The target was the DUF6968 domain-containing protein from Nocardia.

Target sequence: MAGWNQLFIAQRELRRGPGSPILVSIGLPYKVDSSTWRAPVRIEGIQDDDPFDEAASGSDSVEALINSLKLIAAVTDSWNVDNSITWNDKTDLGFSPS

Starting antibody Fv, numbered sequentially along each chain: VH: EVQLVESGGGLVKPGGSLRLSCAASGFDFEYFWMHWVRQTPEKRLEWVATISHDGGSTYFPDSVKGRFTISRDNAKNSLYLQMNSLRAEDTAVYYCARGLDGSDYSPSHDLDVWGQGTTVTVSS VL: DIVMTQTPLSLSVTPGQPASISCKSSQRPLRIKDYLRFNWYLQKPGQSPQLLIYYIIILASGVPDRFSGSGSGTDFTLKISRVEAEDVGVYYCMQEVDSTLTFGGGTKVEIK

The predicted pose of the binder on its target:
Amino acid sequence: MAGWNQLFIAQRELRRGPGSPILVSIGLPYKVDSSTWRAPVRIEGIQDDDPFDEAASGSDSVEALINSLKLIAAVTDSWNVDNSITWNDKTDLGFSPS
Amino acid sequence: EVQLVESGGGLVKPGGSLRLSCAASGFDFEYFWMHWVRQTPEKRLEWVATISHDGGSTYFPDSVKGRFTISRDNAKNSLYLQMNSLRAEDTAVYYCARGLDGSDYSPSHDLDVWGQGTTVTVSS
Amino acid sequence: DIVMTQTPLSLSVTPGQPASISCKSSQRPLRIKDYLRFNWYLQKPGQSPQLLIYYIIILASGVPDRFSGSGSGTDFTLKISRVEAEDVGVYYCMQEVDSTLTFGGGTKVEIK
């Protein structure tokens, strides 16, 4: 039952001014027990040497992935109060379903 | 089915000692961080102890530090809490709880599975 | 020491009506990884606590979508859009900062 040493399955690059890019990564969901899956989330480039490394849970791998996207949206919204973070030059970072 | 079952509670005099056990089943115990949380007679929840999946790290609030020890036996799927120098304010229902897996990157303290609790009463 | 203050201390709610519970932390986390380490637990009568919401907003598996969480910084809210009889119990918030877990004092929810 490995956490973050597994393959990243999706990534998105965000920008905040002239600095290094912010990289959002989702890892392969893994089963924790008979009823629980987790999907790892890593976000780096926001705070020096302190990446956001968390995971979301679900009753299956799809629910865990959906919750990982909700987690990413919550984190990036909390960081992007001044709209300084963009994706493809847009302040809508694309993690929140409409 | 994932289960945690606590045992070892009872009545003890102040200054005494008691050892609690928690038997885990239905999951790969050795991959999970484990916790003890107590509920006082006033229904307050208080965190008591945390142990990493391999037992290499332990954490305690100041209120119990130096008096309580947490340990685990991964071969027996068992978690333990040794309570020494017990005080009246240690009277509570003691729960063991499962945290998230012991990944070096994302240990999480989402207490997603709780046992039924064991009662400890410290009284003269 | 972190203090988690819940309001109200108790709620009496007509079935089908909304409910809202507030939790205020005395301390904003300094590290970005701790910003979202905030959970809600429900203890139904005669039961152990159960995880309801984690990371402020994510529903635990099997929790109905009439529950929602929100908040940031030091102010957090749990909402029930339509209270049902099975929702009675005591709701606790919890925050983790620097491997220290702190619970709120609880909010008792009853049906009137």

All structures and outcomes here were computed, and none was measured experimentally.

The first trial, light Y55K, replaced a CDR-L2 tyrosine that hydrogen-bonded to target Glu54 and lay against both Glu54 and Leu71. Predicted affinity fell. The lysine kept only Leu71, and the pose shifted. Despite its complementary charge it formed no salt bridge with Glu54, suggesting that the ring's shape and hydroxyl mattered more.

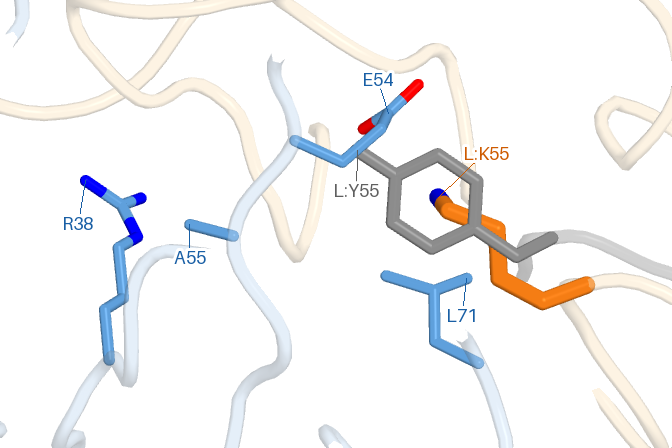
Light Y55K near target Glu54 and Leu71, with the old side chain gray, the new one orange and target residues blue. Dashes in these pictures mark polar contacts in a single prediction; the discussion ignores those that don't recur across predictions.

Heavy R98Y + light I32V changed an arginine salt-bridged to target Asp33 and an isoleucine nestled against target Ile46, Gln47 and Trp79. The pair came out behind in the prediction. The pose moved, and although the valine kept the isoleucine's contacts, the tyrosine found no steady partner. The lost salt bridge was the likelier cause.

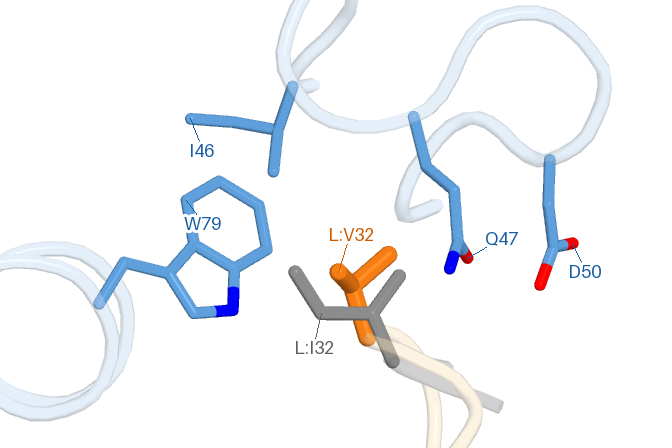
Light I32V among target Ile46, Gln47 and Trp79.

Heavy Y31E + heavy R98S + light I32H altered the same two positions, plus a CDR-H1 tyrosine with no steady contact. The modelled interface deteriorated sharply. The antibody could not be placed reliably on the target, so there were no contacts to explain the loss.

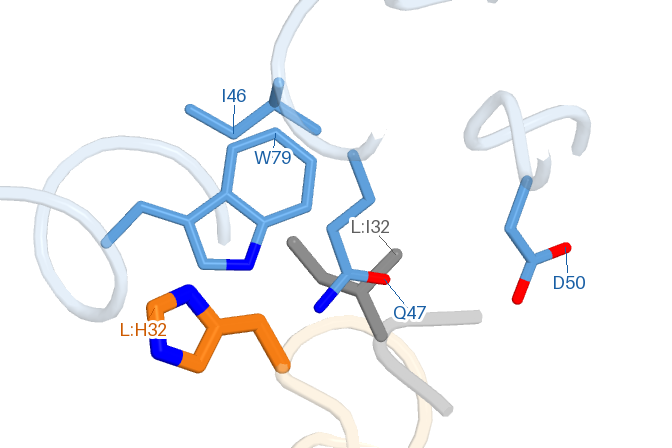
Light I32H with target Ile46, Gln47 and Trp79.

Heavy R98Y + light Y35V replaced the partner of target Asp33 and a CDR-L1 tyrosine that grazed target Ser78 and Trp79. The modelled interaction got weaker. The valine settled against Trp79, but this apparently could not offset losing the salt bridge.

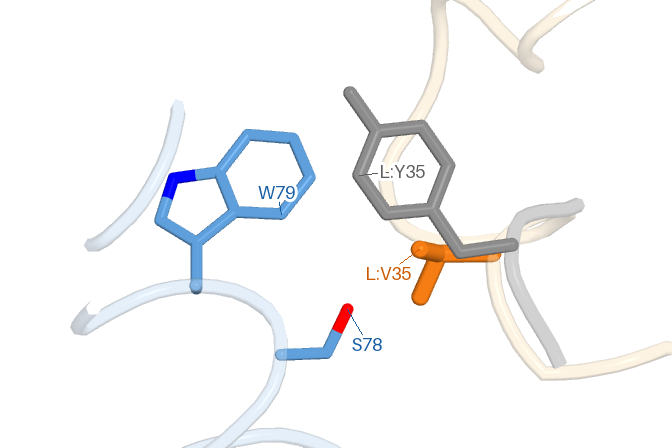
Light Y35V beside target Ser78 and Trp79.

Heavy S106Y enlarged a CDR-H3 serine that scarcely reached target Glu54. Predicted affinity was essentially unchanged, and the starting design remained the baseline. The ring spread across target Tyr30, Pro40, Asp53, Glu54 and Ala55, while heavy Val2 lost target Asp33 and heavy Leu100 lost target Arg38. Gains and losses may have cancelled.

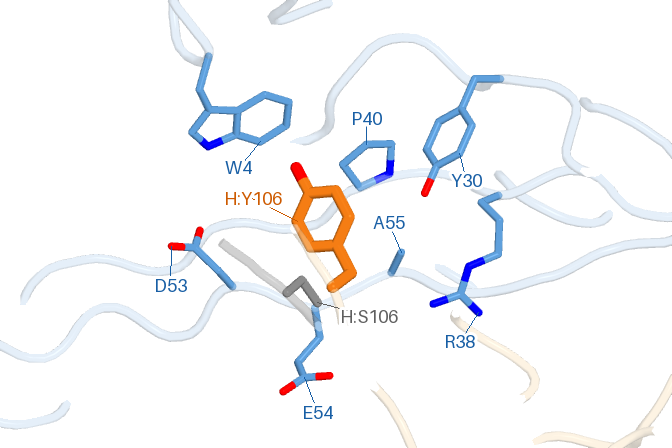
Heavy S106Y with target Tyr30, Pro40, Asp53, Glu54 and Ala55.

Heavy R98N + light Y54G + light Y55K changed residues that bonded, respectively, to target Asp33, the Ser57 backbone and Glu54. The combination was predicted to weaken binding. All three polar links vanished, and of the new residues only the lysine held a contact, with target Leu71. Light Y55K had been unfavorable alone and probably contributed again.

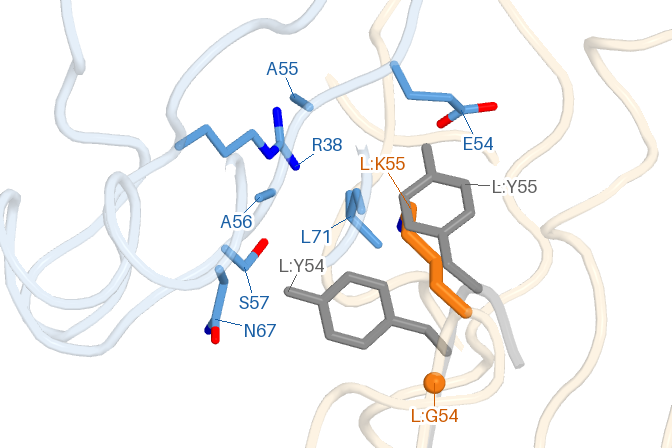
Light Y54G + light Y55K near target Glu54, Ser57 and Leu71.

Heavy D104P + light L59S replaced a CDR-H3 aspartate without a steady partner and a CDR-L2 leucine that brushed target Asn67. The modelled interface improved, and both edits entered the baseline. The proline rested on target Met1 and Trp4, while the serine stayed peripheral. Heavy Ser103 also reached Trp4, and heavy Gly102 and Ser106 gained hydrogen bonds to target Ala55 and Glu54, respectively. Proline may have stiffened the loop in a useful shape, though neither edit was tried alone.

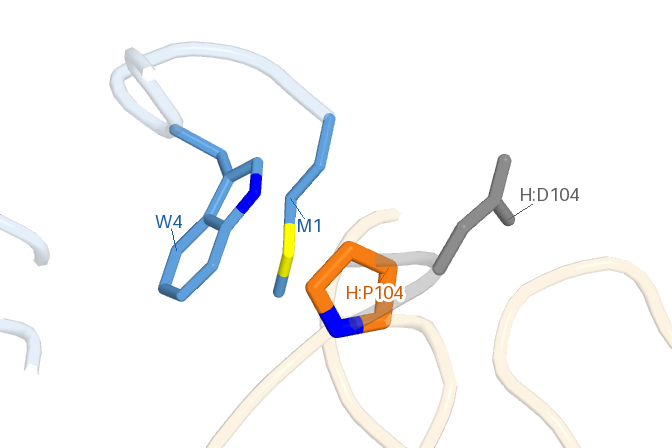
Heavy D104P beside target Met1 and Trp4.

In heavy F27E + light Y35I, the old phenylalanine skimmed target Val32 and Asp33, and the tyrosine now leaned on target Ser78. This variant came out behind the new baseline in the prediction. The glutamate made no steady contact, the isoleucine met target Trp79 instead, and heavy Gly102 lost its backbone bond to target Ala55. Either aromatic ring might have been supporting its loop.

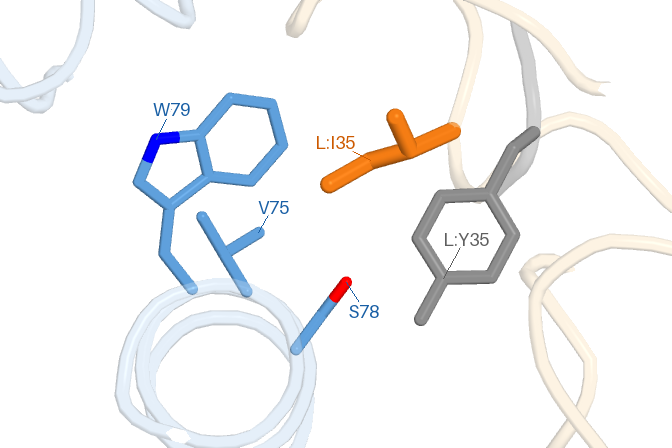
Light Y35I near target Val75, Ser78 and Trp79.

Heavy F32D + heavy L100K put charges where hydrophobic side chains had met target Val32 and Arg38, respectively. Predicted affinity fell steeply, even though the aspartate formed a salt bridge with Arg38. The Val32 contact was gone, and the lysine lay against the like-charged arginine. Burying these charges plausibly cost more than the bridge returned.

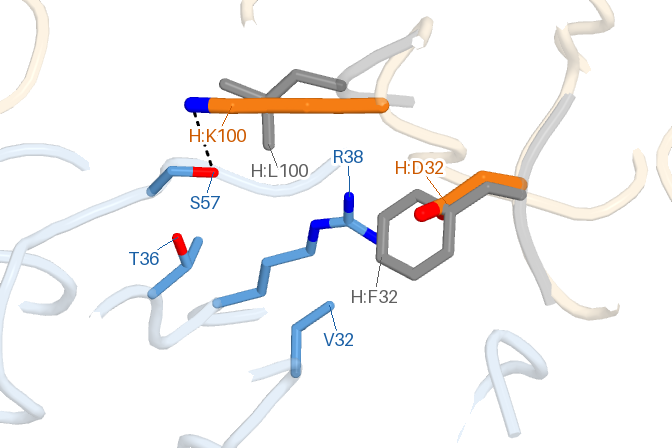
Heavy F32D + heavy L100K around target Val32 and Arg38.

Next came heavy F32Q + heavy D101P + heavy D110E. Heavy Phe32 touched target Val32, the backbone of heavy Asp101 hydrogen-bonded to target Arg38, and heavy Asp110 had no steady partner. The modelled interaction got stronger, and all three edits were carried forward. The glutamate formed a salt bridge with Arg38, the proline kept the backbone bond, and heavy Leu100 added another. The glutamine only grazed Val32, and heavy Gly102 and Ser106 lost their hydrogen bonds. A better grip on Arg38, helped by glutamate's extra reach, could explain the net gain, but no edit was isolated.

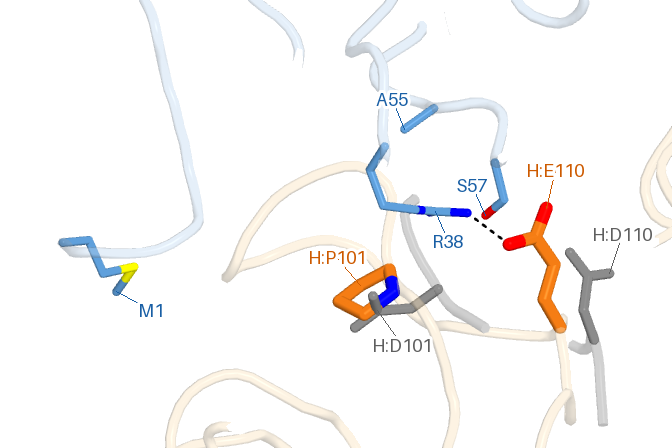
Heavy D101P + heavy D110E around target Arg38.

Light Y55T + light I58Y replaced the tyrosine bonded to target Glu54 and an isoleucine lying on the target helix at Asn67, Lys70 and Leu71. The pair was predicted to weaken binding greatly. The new tyrosine hydrogen-bonded to the helix backbone, but the threonine lost Glu54 and hardly reached Leu71. Heavy Glu110 also ended up near target Glu54, so repulsion may have compounded the missing ring.

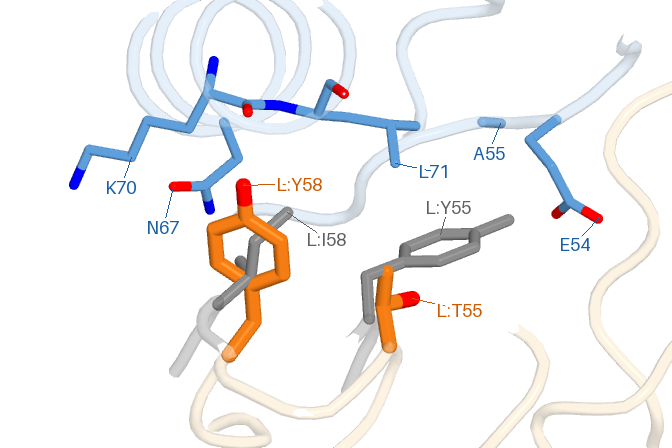
Light Y55T + light I58Y with target Glu54, Asn67, Lys70 and Leu71.

Heavy L100E changed only the leucine that lay against target Arg38 and bonded to it through its backbone. The modelled interface deteriorated badly. The glutamate touched target Val32 and Arg38, but with neither a salt bridge nor the backbone bond. Together with the lysine variant, this suggested a site suited to a hydrophobic side chain over either charge.

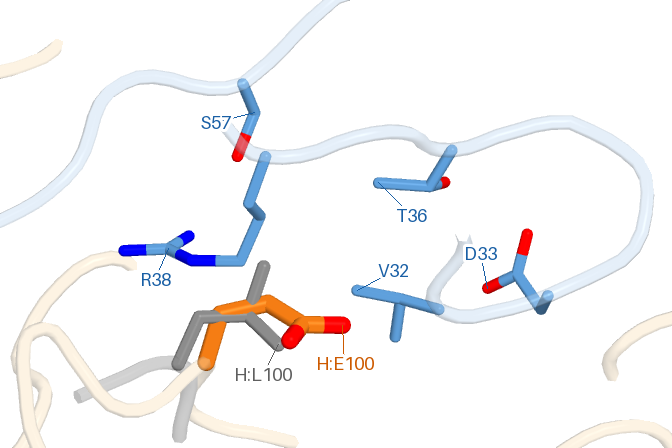
Heavy L100E near target Val32, Asp33 and Arg38.

Light L36F enlarged a CDR-L1 leucine resting on target Ala74 and Val75. Predicted affinity rose, and the edit joined the baseline. The phenylalanine kept both contacts and added target Phe52 and Ser78, while light Ile32 gained Val75 and light Lys33 gained Phe52. The ring seemed to fill the largely hydrophobic patch between helix and strand more completely.

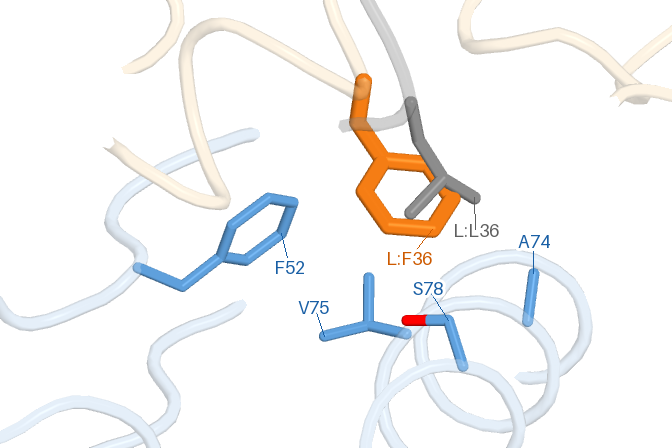
Light L36F among target Phe52, Ala74, Val75 and Ser78.

Heavy G102A + heavy H109L altered two CDR-H3 residues with only glancing contacts, both including target Glu54. The prediction stayed about level, and neither edit was kept. The alanine settled against Glu54 while the leucine remained marginal, probably too small a change to matter.

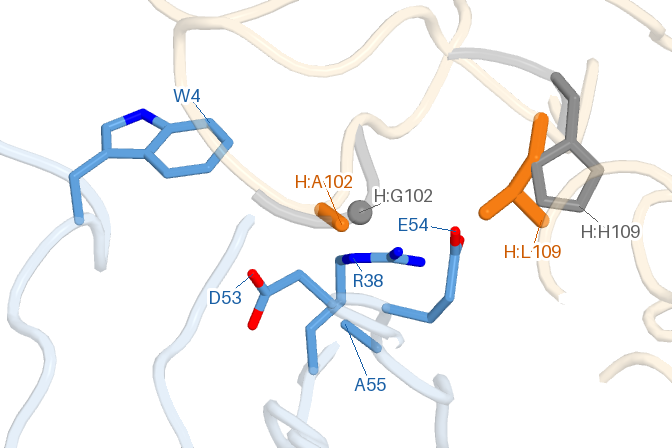
Heavy G102A + heavy H109L near target Asp53, Glu54 and Ala55.

Heavy Y31D + heavy L100D + light F36L replaced a tyrosine now lying on target Met1 and Ala2, the leucine on target Arg38, and the recently added phenylalanine. The variant came out far behind in the prediction. Heavy Asp31 scarcely reached the target's N-terminus, heavy Asp100 sat near the like-charged target Glu54, and light Leu36 gave up target Phe52 and Ser78. Repulsion and lost packing probably both contributed.

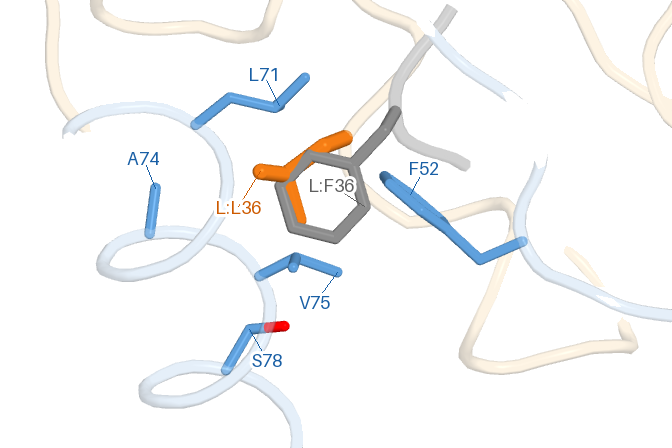
Light F36L among target Phe52, Ala74, Val75 and Ser78.

Heavy G102H gave a side chain to the glycine that skirted target Trp4, Arg38 and the strand from Asp53 to Ala55. Predicted affinity held roughly steady, so the baseline stood. The histidine lay along that strand and hydrogen-bonded to the Asp53 backbone, while its own backbone bonded to Trp4. The contacts did not explain why this brought no gain.

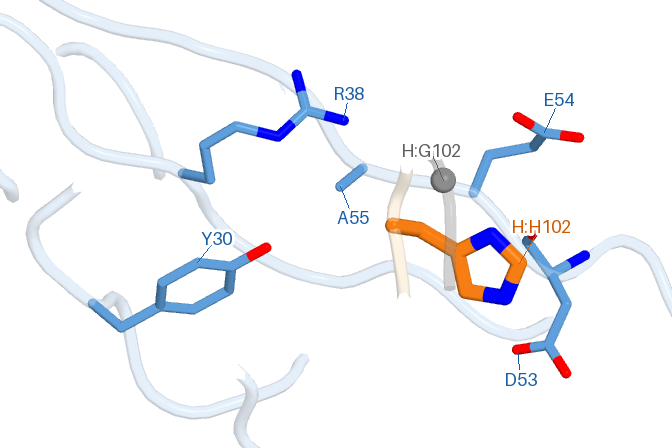
Heavy G102H beside target Asp53, Glu54 and Ala55.

The best design carried heavy F32Q + heavy D101P + heavy D104P + heavy D110E + light L36F + light L59S. It came out far ahead of the start in the prediction, with a confidently modelled interface.

Its sequence: VH: EVQLVESGGGLVKPGGSLRLSCAASGFDFEYQWMHWVRQTPEKRLEWVATISHDGGSTYFPDSVKGRFTISRDNAKNSLYLQMNSLRAEDTAVYYCARGLPGSPYSPSHELDVWGQGTTVTVSS VL: DIVMTQTPLSLSVTPGQPASISCKSSQRPLRIKDYFRFNWYLQKPGQSPQLLIYYIIISASGVPDRFSGSGSGTDFTLKISRVEAEDVGVYYCMQEVDSTLTFGGGTKVEIK

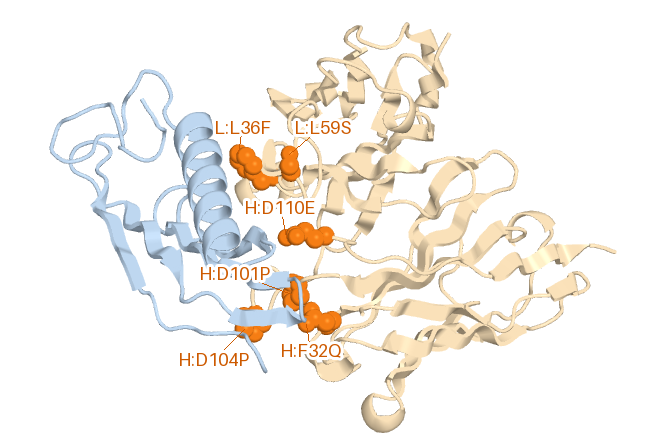
The final complex, with the target pale blue, the binder pale orange and side chains that differ from the start as orange spheres.

On the heavy chain, the predictions favored charges with well-placed partners: heavy Arg98 opposite target Asp33, and heavy Glu110 opposite target Arg38, with hydrophobic heavy Leu100 lying against that arginine. Prolines at heavy 101 and 104 belonged to favored combinations, the latter meeting target Met1 and Trp4.

On the light chain, they favored aromatic rings: light Tyr55 spanning target Glu54 and Leu71, and light Phe36 between target Phe52 and the helix. Light Ile32, Ile57 and Ile58 supplied further hydrophobic contact. Light Arg31 and Arg37 paired with target Asp50 and Glu54, though neither arginine was varied.

The predictions disfavored either charge at heavy 100, loss of the light Tyr55 ring, and every combination that removed heavy Arg98. Larger side chains at heavy 102 and 106 added contacts without raising predicted affinity.